Designing a minibinder against ribosomal protein uL24

The target was large ribosomal subunit protein uL24 from Gammaproteobacteria: MNRIKKGDEVIIIAGKNKGNTGTVESVKDDRVVITGQNLVTKHIKGNPMTGETGGLIKKEAAIHTSNVMLVEDGKGVRVGFRDEAGKKVRFSKKSGATI

The starting design was a 64-residue minibinder: MKYLSKETAQNIKDALEYMKENDFDDEDMEEQVDEMYKAAEGEEQSEGGYEEAKEILREVKNAQ

Modelled complex:
């Protein structure tokens, strides 16, 4: 079970984007993409064979999950996992609530 | 730092400063360091690297 899921509100706690919050758009392996955060400029090379125009675009780059925390009530929290009814569930270590 | 990359050390420090400012206890901060160290080093973990990460924790805890 992943610590961070799509749709979670998270805060970035390390790196150049620290202090920013956002909603998780996708999760892959140990990395997350946060909507509107960690934008990088990507150079797209044109293709003369097809007539495609190159250029510069901005795209969210993934951030390692260790550099983010889940947000609960506007503050970063640590999470835990426990068994409930034969399934692992995620809970807030601050409130104890299943989230 | 002689074991951790400059980036890894700074990321650990950033996270711990956030946690100290937001009243996380020592156990939470130690778990955070452990997670970040393991993520950065993976299968290349060493006692020296782990001790360097723990020293960063001690420095953050002792800062005013």
């Amino acid at each position: 079970m992943n610590r961070i899921k799509k749709g979670d509100e998270v805060i970035i706690i390390a790196g150049k984007n620290k202090g920013n919050t956002g909603t998780v758009e996708s999760v892959k392996d140990d990395r997350v993409v946060i909507t509107g955060q960690n934008l990088v400029t990507k150079h797209i090379k044109g293709n003369p064979m097809t007539g495609e125009t190159g250029g510069l675009i901005k795209k969210e780059a993934a951030i390692h999950t260790s550099n983010v925390m889940l947000v609960e009530d506007g503050k970063g929290v640590r999470v835990g996992f426990r068994d409930e009814a034969g399934k692992k569930v995620r809970f807030s270590k601050k409130s104890g609530a299943t989230i | 730092m002689k074991y951790l990359s400059k980036e890894t050390a700074q990321n650990i420090k950033d996270a711990l400063e956030y946690m100290k400012e937001n009243d996380f206890d020592d156990e939470d901060m130690e778990e955070q360091v452990d997670e970040m160290y393991k993520a950065a080093e993976g299968e290349e973990q060493s006692e020296g690297g782990y001790e360097e990460a723990k020293e960063i924790l001690r420095e953050v805890k002792n800062a005013q």

The site combined a largely nonpolar patch, around target I11, I13 and M69, with a polar, positively charged rim that included R3, K18, R78 and K93. The binder met it with its first two helices and the loop between them. All structures here were computed, and every verdict rests on a prediction about the interface, not a measured affinity. Each mutant was built from, and compared with, the best design so far, which we will call the working design.

Mutant 1. We began with Y18H/F24K/Q32E. Binder Y18 lay against target I11, I13 and G76 and hydrogen-bonded to the G76 backbone. Binder F24 covered target M69, V77 and R78, while Q32 hydrogen-bonded to target R78 and the S66 backbone. The mutant underperformed badly in silico, with no reliable placement on the target. Trading two large aromatic rings for more polar groups probably weakened the nonpolar packing, and glutamate cannot normally donate a hydrogen bond as glutamine does.

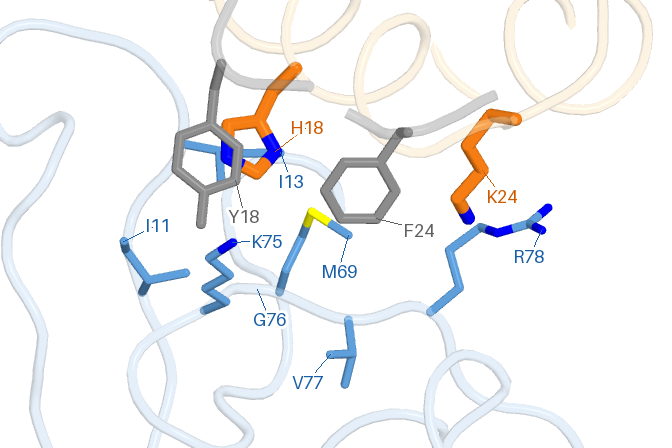
Y18H and F24K near target I11, I13, M69 and R78, with old side chains in gray, new ones in orange and target residues in blue. Throughout, dashed lines are the polar contacts of just the one model drawn; a bond that most other predictions lack is treated as absent in the text.

Mutant 2. F24I/Q32G/E35Q revisited the loop phenylalanine and the hydrogen-bonding glutamine, along with binder E35, which formed salt bridges with target R3 and R78. The combination was predicted to be harmful. I24 still reached target M69 and R78 but not V77, while G32 and Q35 only grazed the surface. Binder D28 gained a salt bridge to target K93, but the first helix lost its hydrogen bonds to the backbone of target I13 and G15. Removing polar anchors from one helix may have shifted the other.

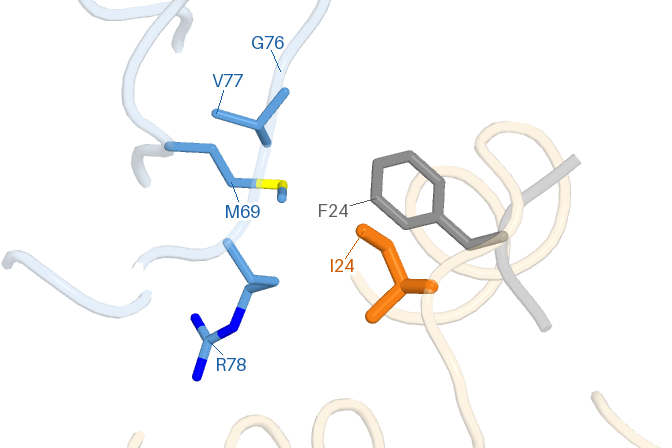
F24I beside target M69, G76, V77 and R78.

Mutant 3. N11L/Y18L/F24Y changed both aromatics and binder N11, which touched target A14 and hydrogen-bonded to the G15 backbone. It fell far below the working design in silico, and no dependable complex emerged. Leucine could preserve greasy character at position 18, but it lacks tyrosine's reach and hydroxyl, one possible source of the loss.

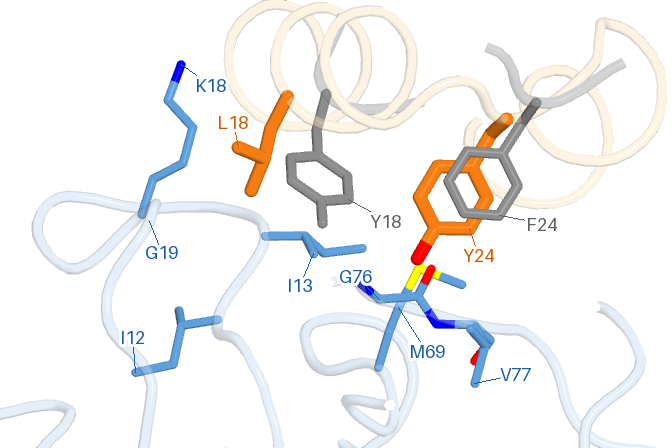
Y18L and F24Y with target I13, M69, G76 and V77.

Mutant 4. N11T/D14W/F24L brought in binder D14, which rested on target A14, hydrogen-bonded to the G15 backbone and formed a salt bridge with target K18. These substitutions were predicted to be very harmful, leaving the binder's position uncertain. Tryptophan offers no negative charge to the lysine and may be too bulky beside that loop, though the other two substitutions could also have contributed.

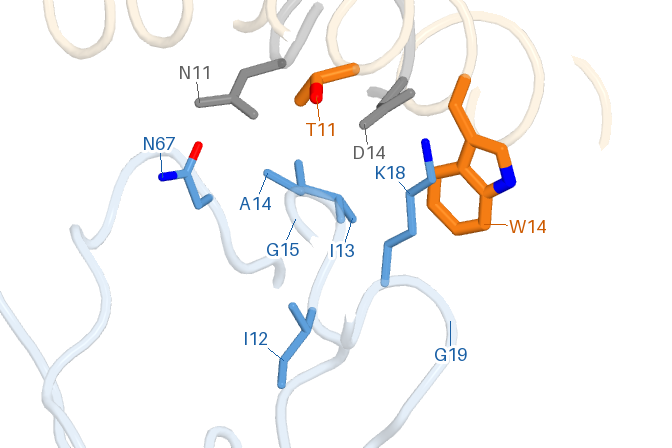
D14W and N11T near target A14, G15 and K18.

Mutant 5. M1Q/Y37F/S46T altered the binder's first residue, a position in the second helix and a loop position, none in steady contact with the target. This mutant outperformed its parent in silico and became the working design, carrying all three substitutions forward. The new residues made no lasting contacts either, so contacts did not explain the gain. An effect on the binder's own fold was one possibility.

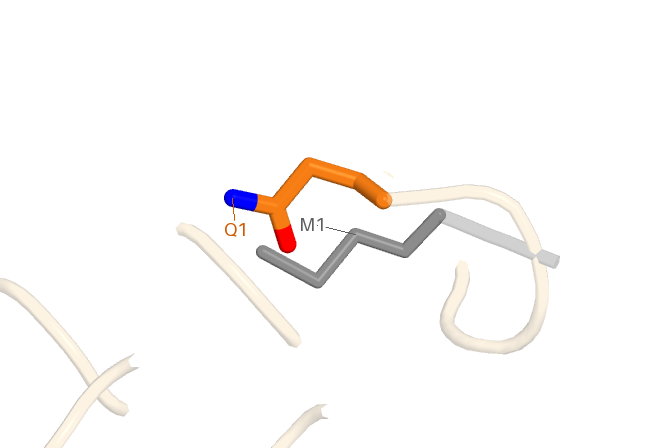
M1Q, with no target residue close enough to be drawn.

Mutant 6. Y18D/E35Q/M36F replaced the tyrosine, which now also touched target M69, the glutamate paired with target R3 and R78, and binder M36, which only brushed target A14, S66 and N67. The result was a steep decline in silico, without a trustworthy binding pose. Aspartate would put a charge against nonpolar side chains, likely a costly exchange, while glutamine would give up the salt bridges.

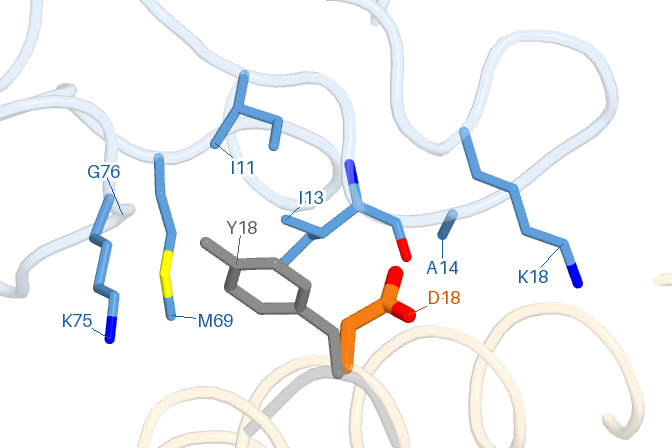
Y18D, overlaid on the working design's pose, near target I11, I13, M69 and G76.

Mutant 7. A15V/Y18W/F24H combined substitutions at both aromatics with one at binder A15, which sat against target I13 and shared a backbone-to-backbone hydrogen bond with it. The mutant underperformed severely in silico and could not be placed with confidence. Such a close backbone approach may leave little room for branched valine. Keeping rings at positions 18 and 24 was not enough in this combination.

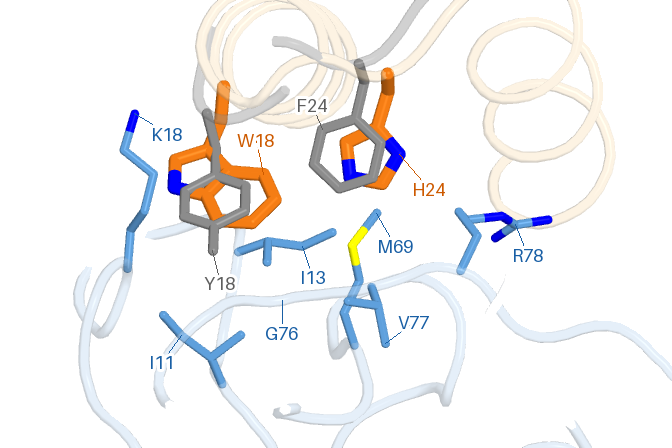
Y18W and F24H alongside target I11, I13, M69 and R78.

Mutant 8. D14L/Y18V/M36A exchanged the aspartate paired with target K18, the tyrosine on the nonpolar patch and the lightly touching methionine. Together they were predicted to be strongly harmful, and no convincing pose remained. All three replacements were nonpolar, so the likely cost was a lost salt bridge, lost hydrogen bonds and shorter reach across the patch.

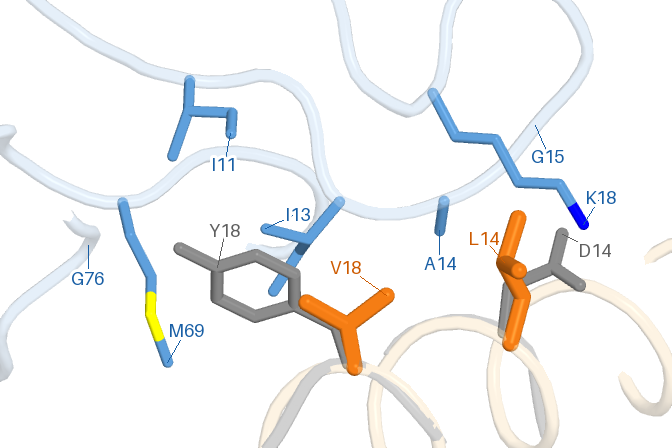
D14L and Y18V, overlaid on the working design's pose, with target I13, G15, K18 and G76.

Mutant 9. K13R/G42P/G48E changed positions in the binder's first helix, a loop and the third helix, all without regular target contact. The trio was predicted to be helpful and was kept in the new working design. Again, the replacements formed no persistent contacts. Proline restricts a loop, and glutamate generally suits a helix better than glycine, so a firmer scaffold was a plausible but untested explanation.

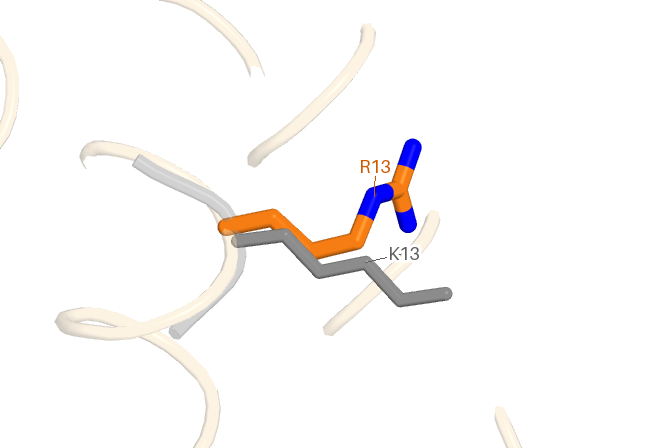
K13R, with no target residue near enough to appear.

Mutant 10. In Y18Q/D28S/Q32L, the tyrosine on the patch changed together with binder D28, which leaned on target R78, and Q32, the partner of target S66 and R78. This mutant badly underperformed the working design in silico, with its orientation unresolved. Glutamine can hydrogen-bond but lacks tyrosine's broad ring, and leucine's side chain cannot hydrogen-bond at all. Both packing and polar recognition probably suffered.

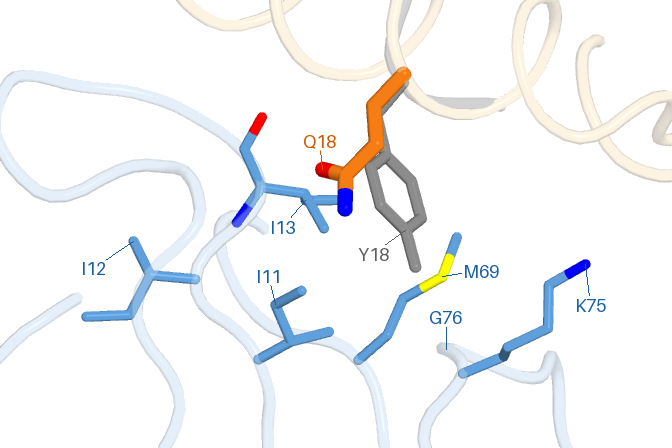
Y18Q, overlaid on the working design's pose, beside target I11, I13, M69 and G76.

Mutant 11. E30K/E51A/K54L altered charged residues in the binder's second and third helices, none of which steadily touched the target. The set was predicted to be harmless but offered no clear gain, so it was not carried forward. The new side chains also stayed out of the interface, which probably explained why even a charge reversal was tolerated.

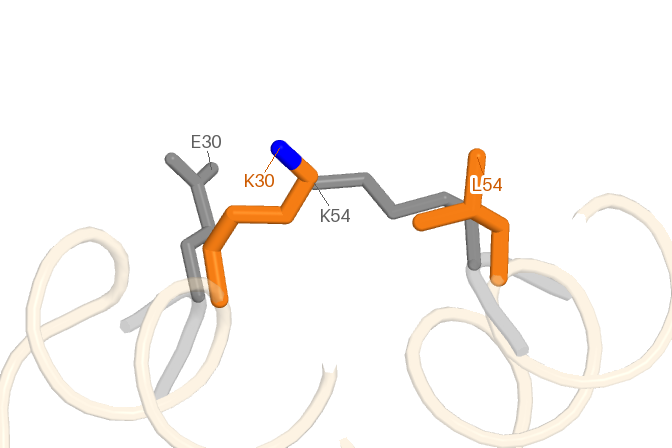
E30K and K54L, with no target residue within drawing range.

Mutant 12. A15P/D28N/M36E replaced the alanine against target I13, the aspartate against target R78 and the methionine skimming target S66. The predicted harm was large, and the binder had no well-defined seat. Proline lacks a backbone amide hydrogen and tends to bend helices, so it may have distorted the segment that met the target's backbone.

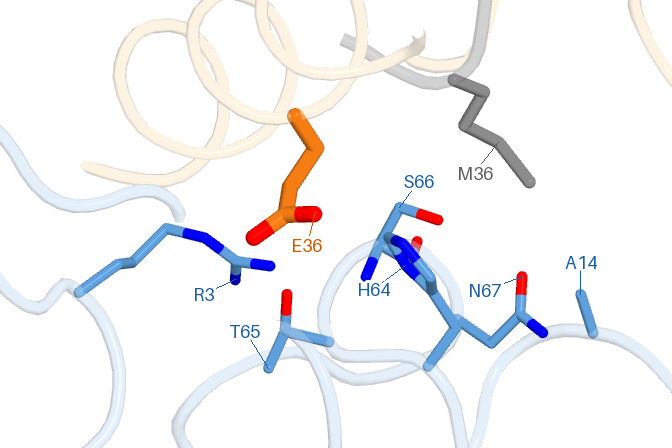
M36E, overlaid on the working design's pose, near target R3, H64, S66 and N67.

Mutant 13. N22Q/Q32D/M36K changed binder N22, which just reached target K75, along with the glutamine bonded to target S66 and R78 and the nearby methionine. It underperformed by a wide margin in silico. Q22 remained marginal, D32 formed a salt bridge with target R78, and K36 took over hydrogen bonding to the target S66 backbone. These attractive-looking contacts did not explain the decline. Perhaps confining two new charges at the interface cost more than their bonds repaid.

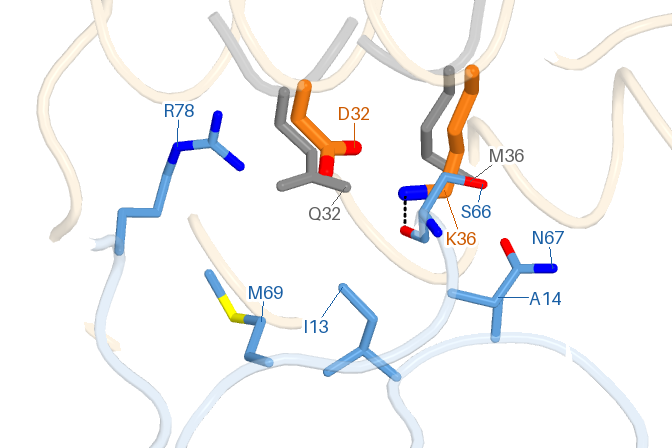
Q32D and M36K with target S66, N67, M69 and R78.

Mutant 14. M19K/E31A/A39N involved binder M19, packed against target M69 and R78, E31, salt-bridged to target R78 and K93, and A39, resting on target H64. The substitutions were predicted to be very harmful. N39 gained hydrogen bonds to target H64 and S66, but A31 lost contact and K19 retained only target M69. Binder D28 picked up a salt bridge to target R78, while Q32 and E35 lost their bonds to it. Removing an acid and adding a lysine nearby probably disrupted the network around that arginine.

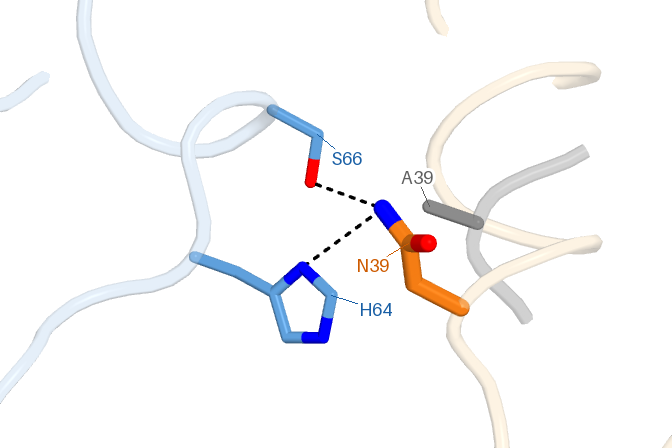
A39N beside target H64 and S66.

Mutant 15. A15E/E31F/E35Q altered the alanine on target I13 and both glutamates that paired with target R78. It lagged far behind in silico and yielded no credible pose. The likely difficulty was that charge had been removed from opposite the basic rim and introduced against a nonpolar side chain.

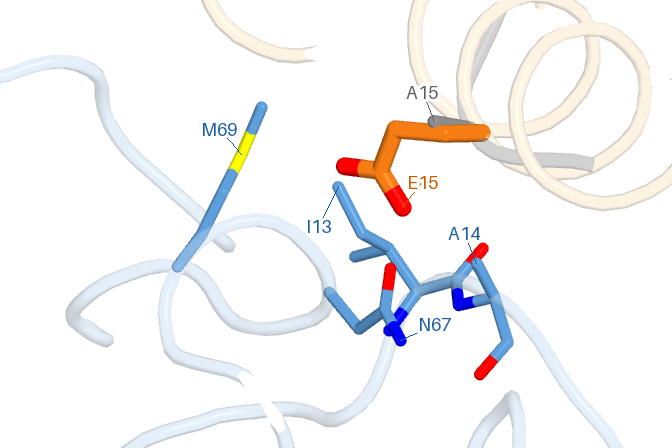
A15E, overlaid on the working design's pose, near target I13, A14, N67 and M69.

Mutant 16. M19A/D28Y/E35Q replaced three binder residues that each touched target R78, with M19 also contacting target M69 and E35 target R3 and S66. The mutant underperformed in silico. A19 lost contact, Y28 lay against target M69 and R78, and Q35 kept only target S66. Binder Q32 also lost its hydrogen bond to target R78. The tyrosine may have partly replaced the methionine's packing, but it could not supply the missing charge.

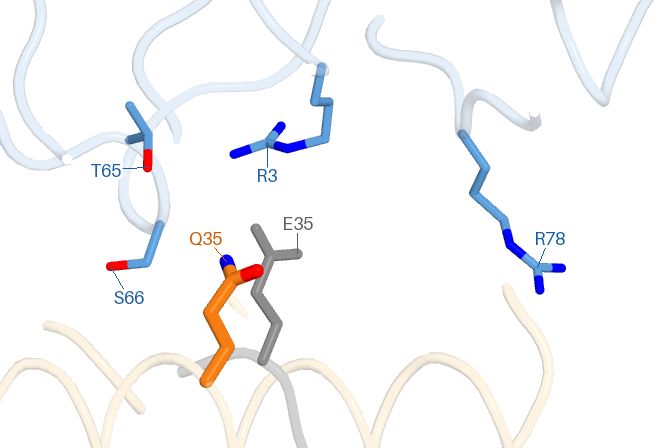
E35Q with target R3, T65, S66 and R78.

The best design overall was mutant 9, which carried M1Q/K13R/Y37F/G42P/S46T/G48E relative to the start. It far outperformed the starting design in silico, with a confidently predicted interface, although none of its substitutions steadily touched the target.

Its sequence was: QKYLSKETAQNIRDALEYMKENDFDDEDMEEQVDEMFKAAEPEEQTEEGYEEAKEILREVKNAQ

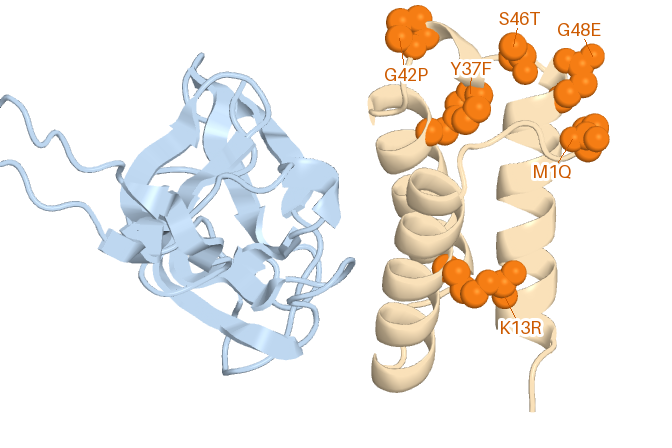
The final complex, with the target in pale blue, the binder in pale orange and side chains that differ from the start as orange spheres.

So what did this target want? Substitutions always came in threes, so the advice for any single position is an inference. The predictions favored a nonpolar center, with binder Y18 spanning target I11, I13 and M69 while hydrogen-bonding to the G76 backbone, supported by M19 and F24. They favored a small alanine at binder position 15, where the backbones met, and an aspartate at 14 facing target K18. On the second helix, they favored glutamates at 31 and 35 opposite target R3, R78 and K93, and a neutral, hydrogen-bonding glutamine at 32.

The changes to avoid, by these predictions, were replacing the central tyrosine, crowding position 15, putting charge on the nonpolar patch and stripping acids from around target R78. New hydrogen bonds or salt bridges did not guarantee improvement. The predicted gains came from preserving the contact residues and adjusting the scaffold behind them.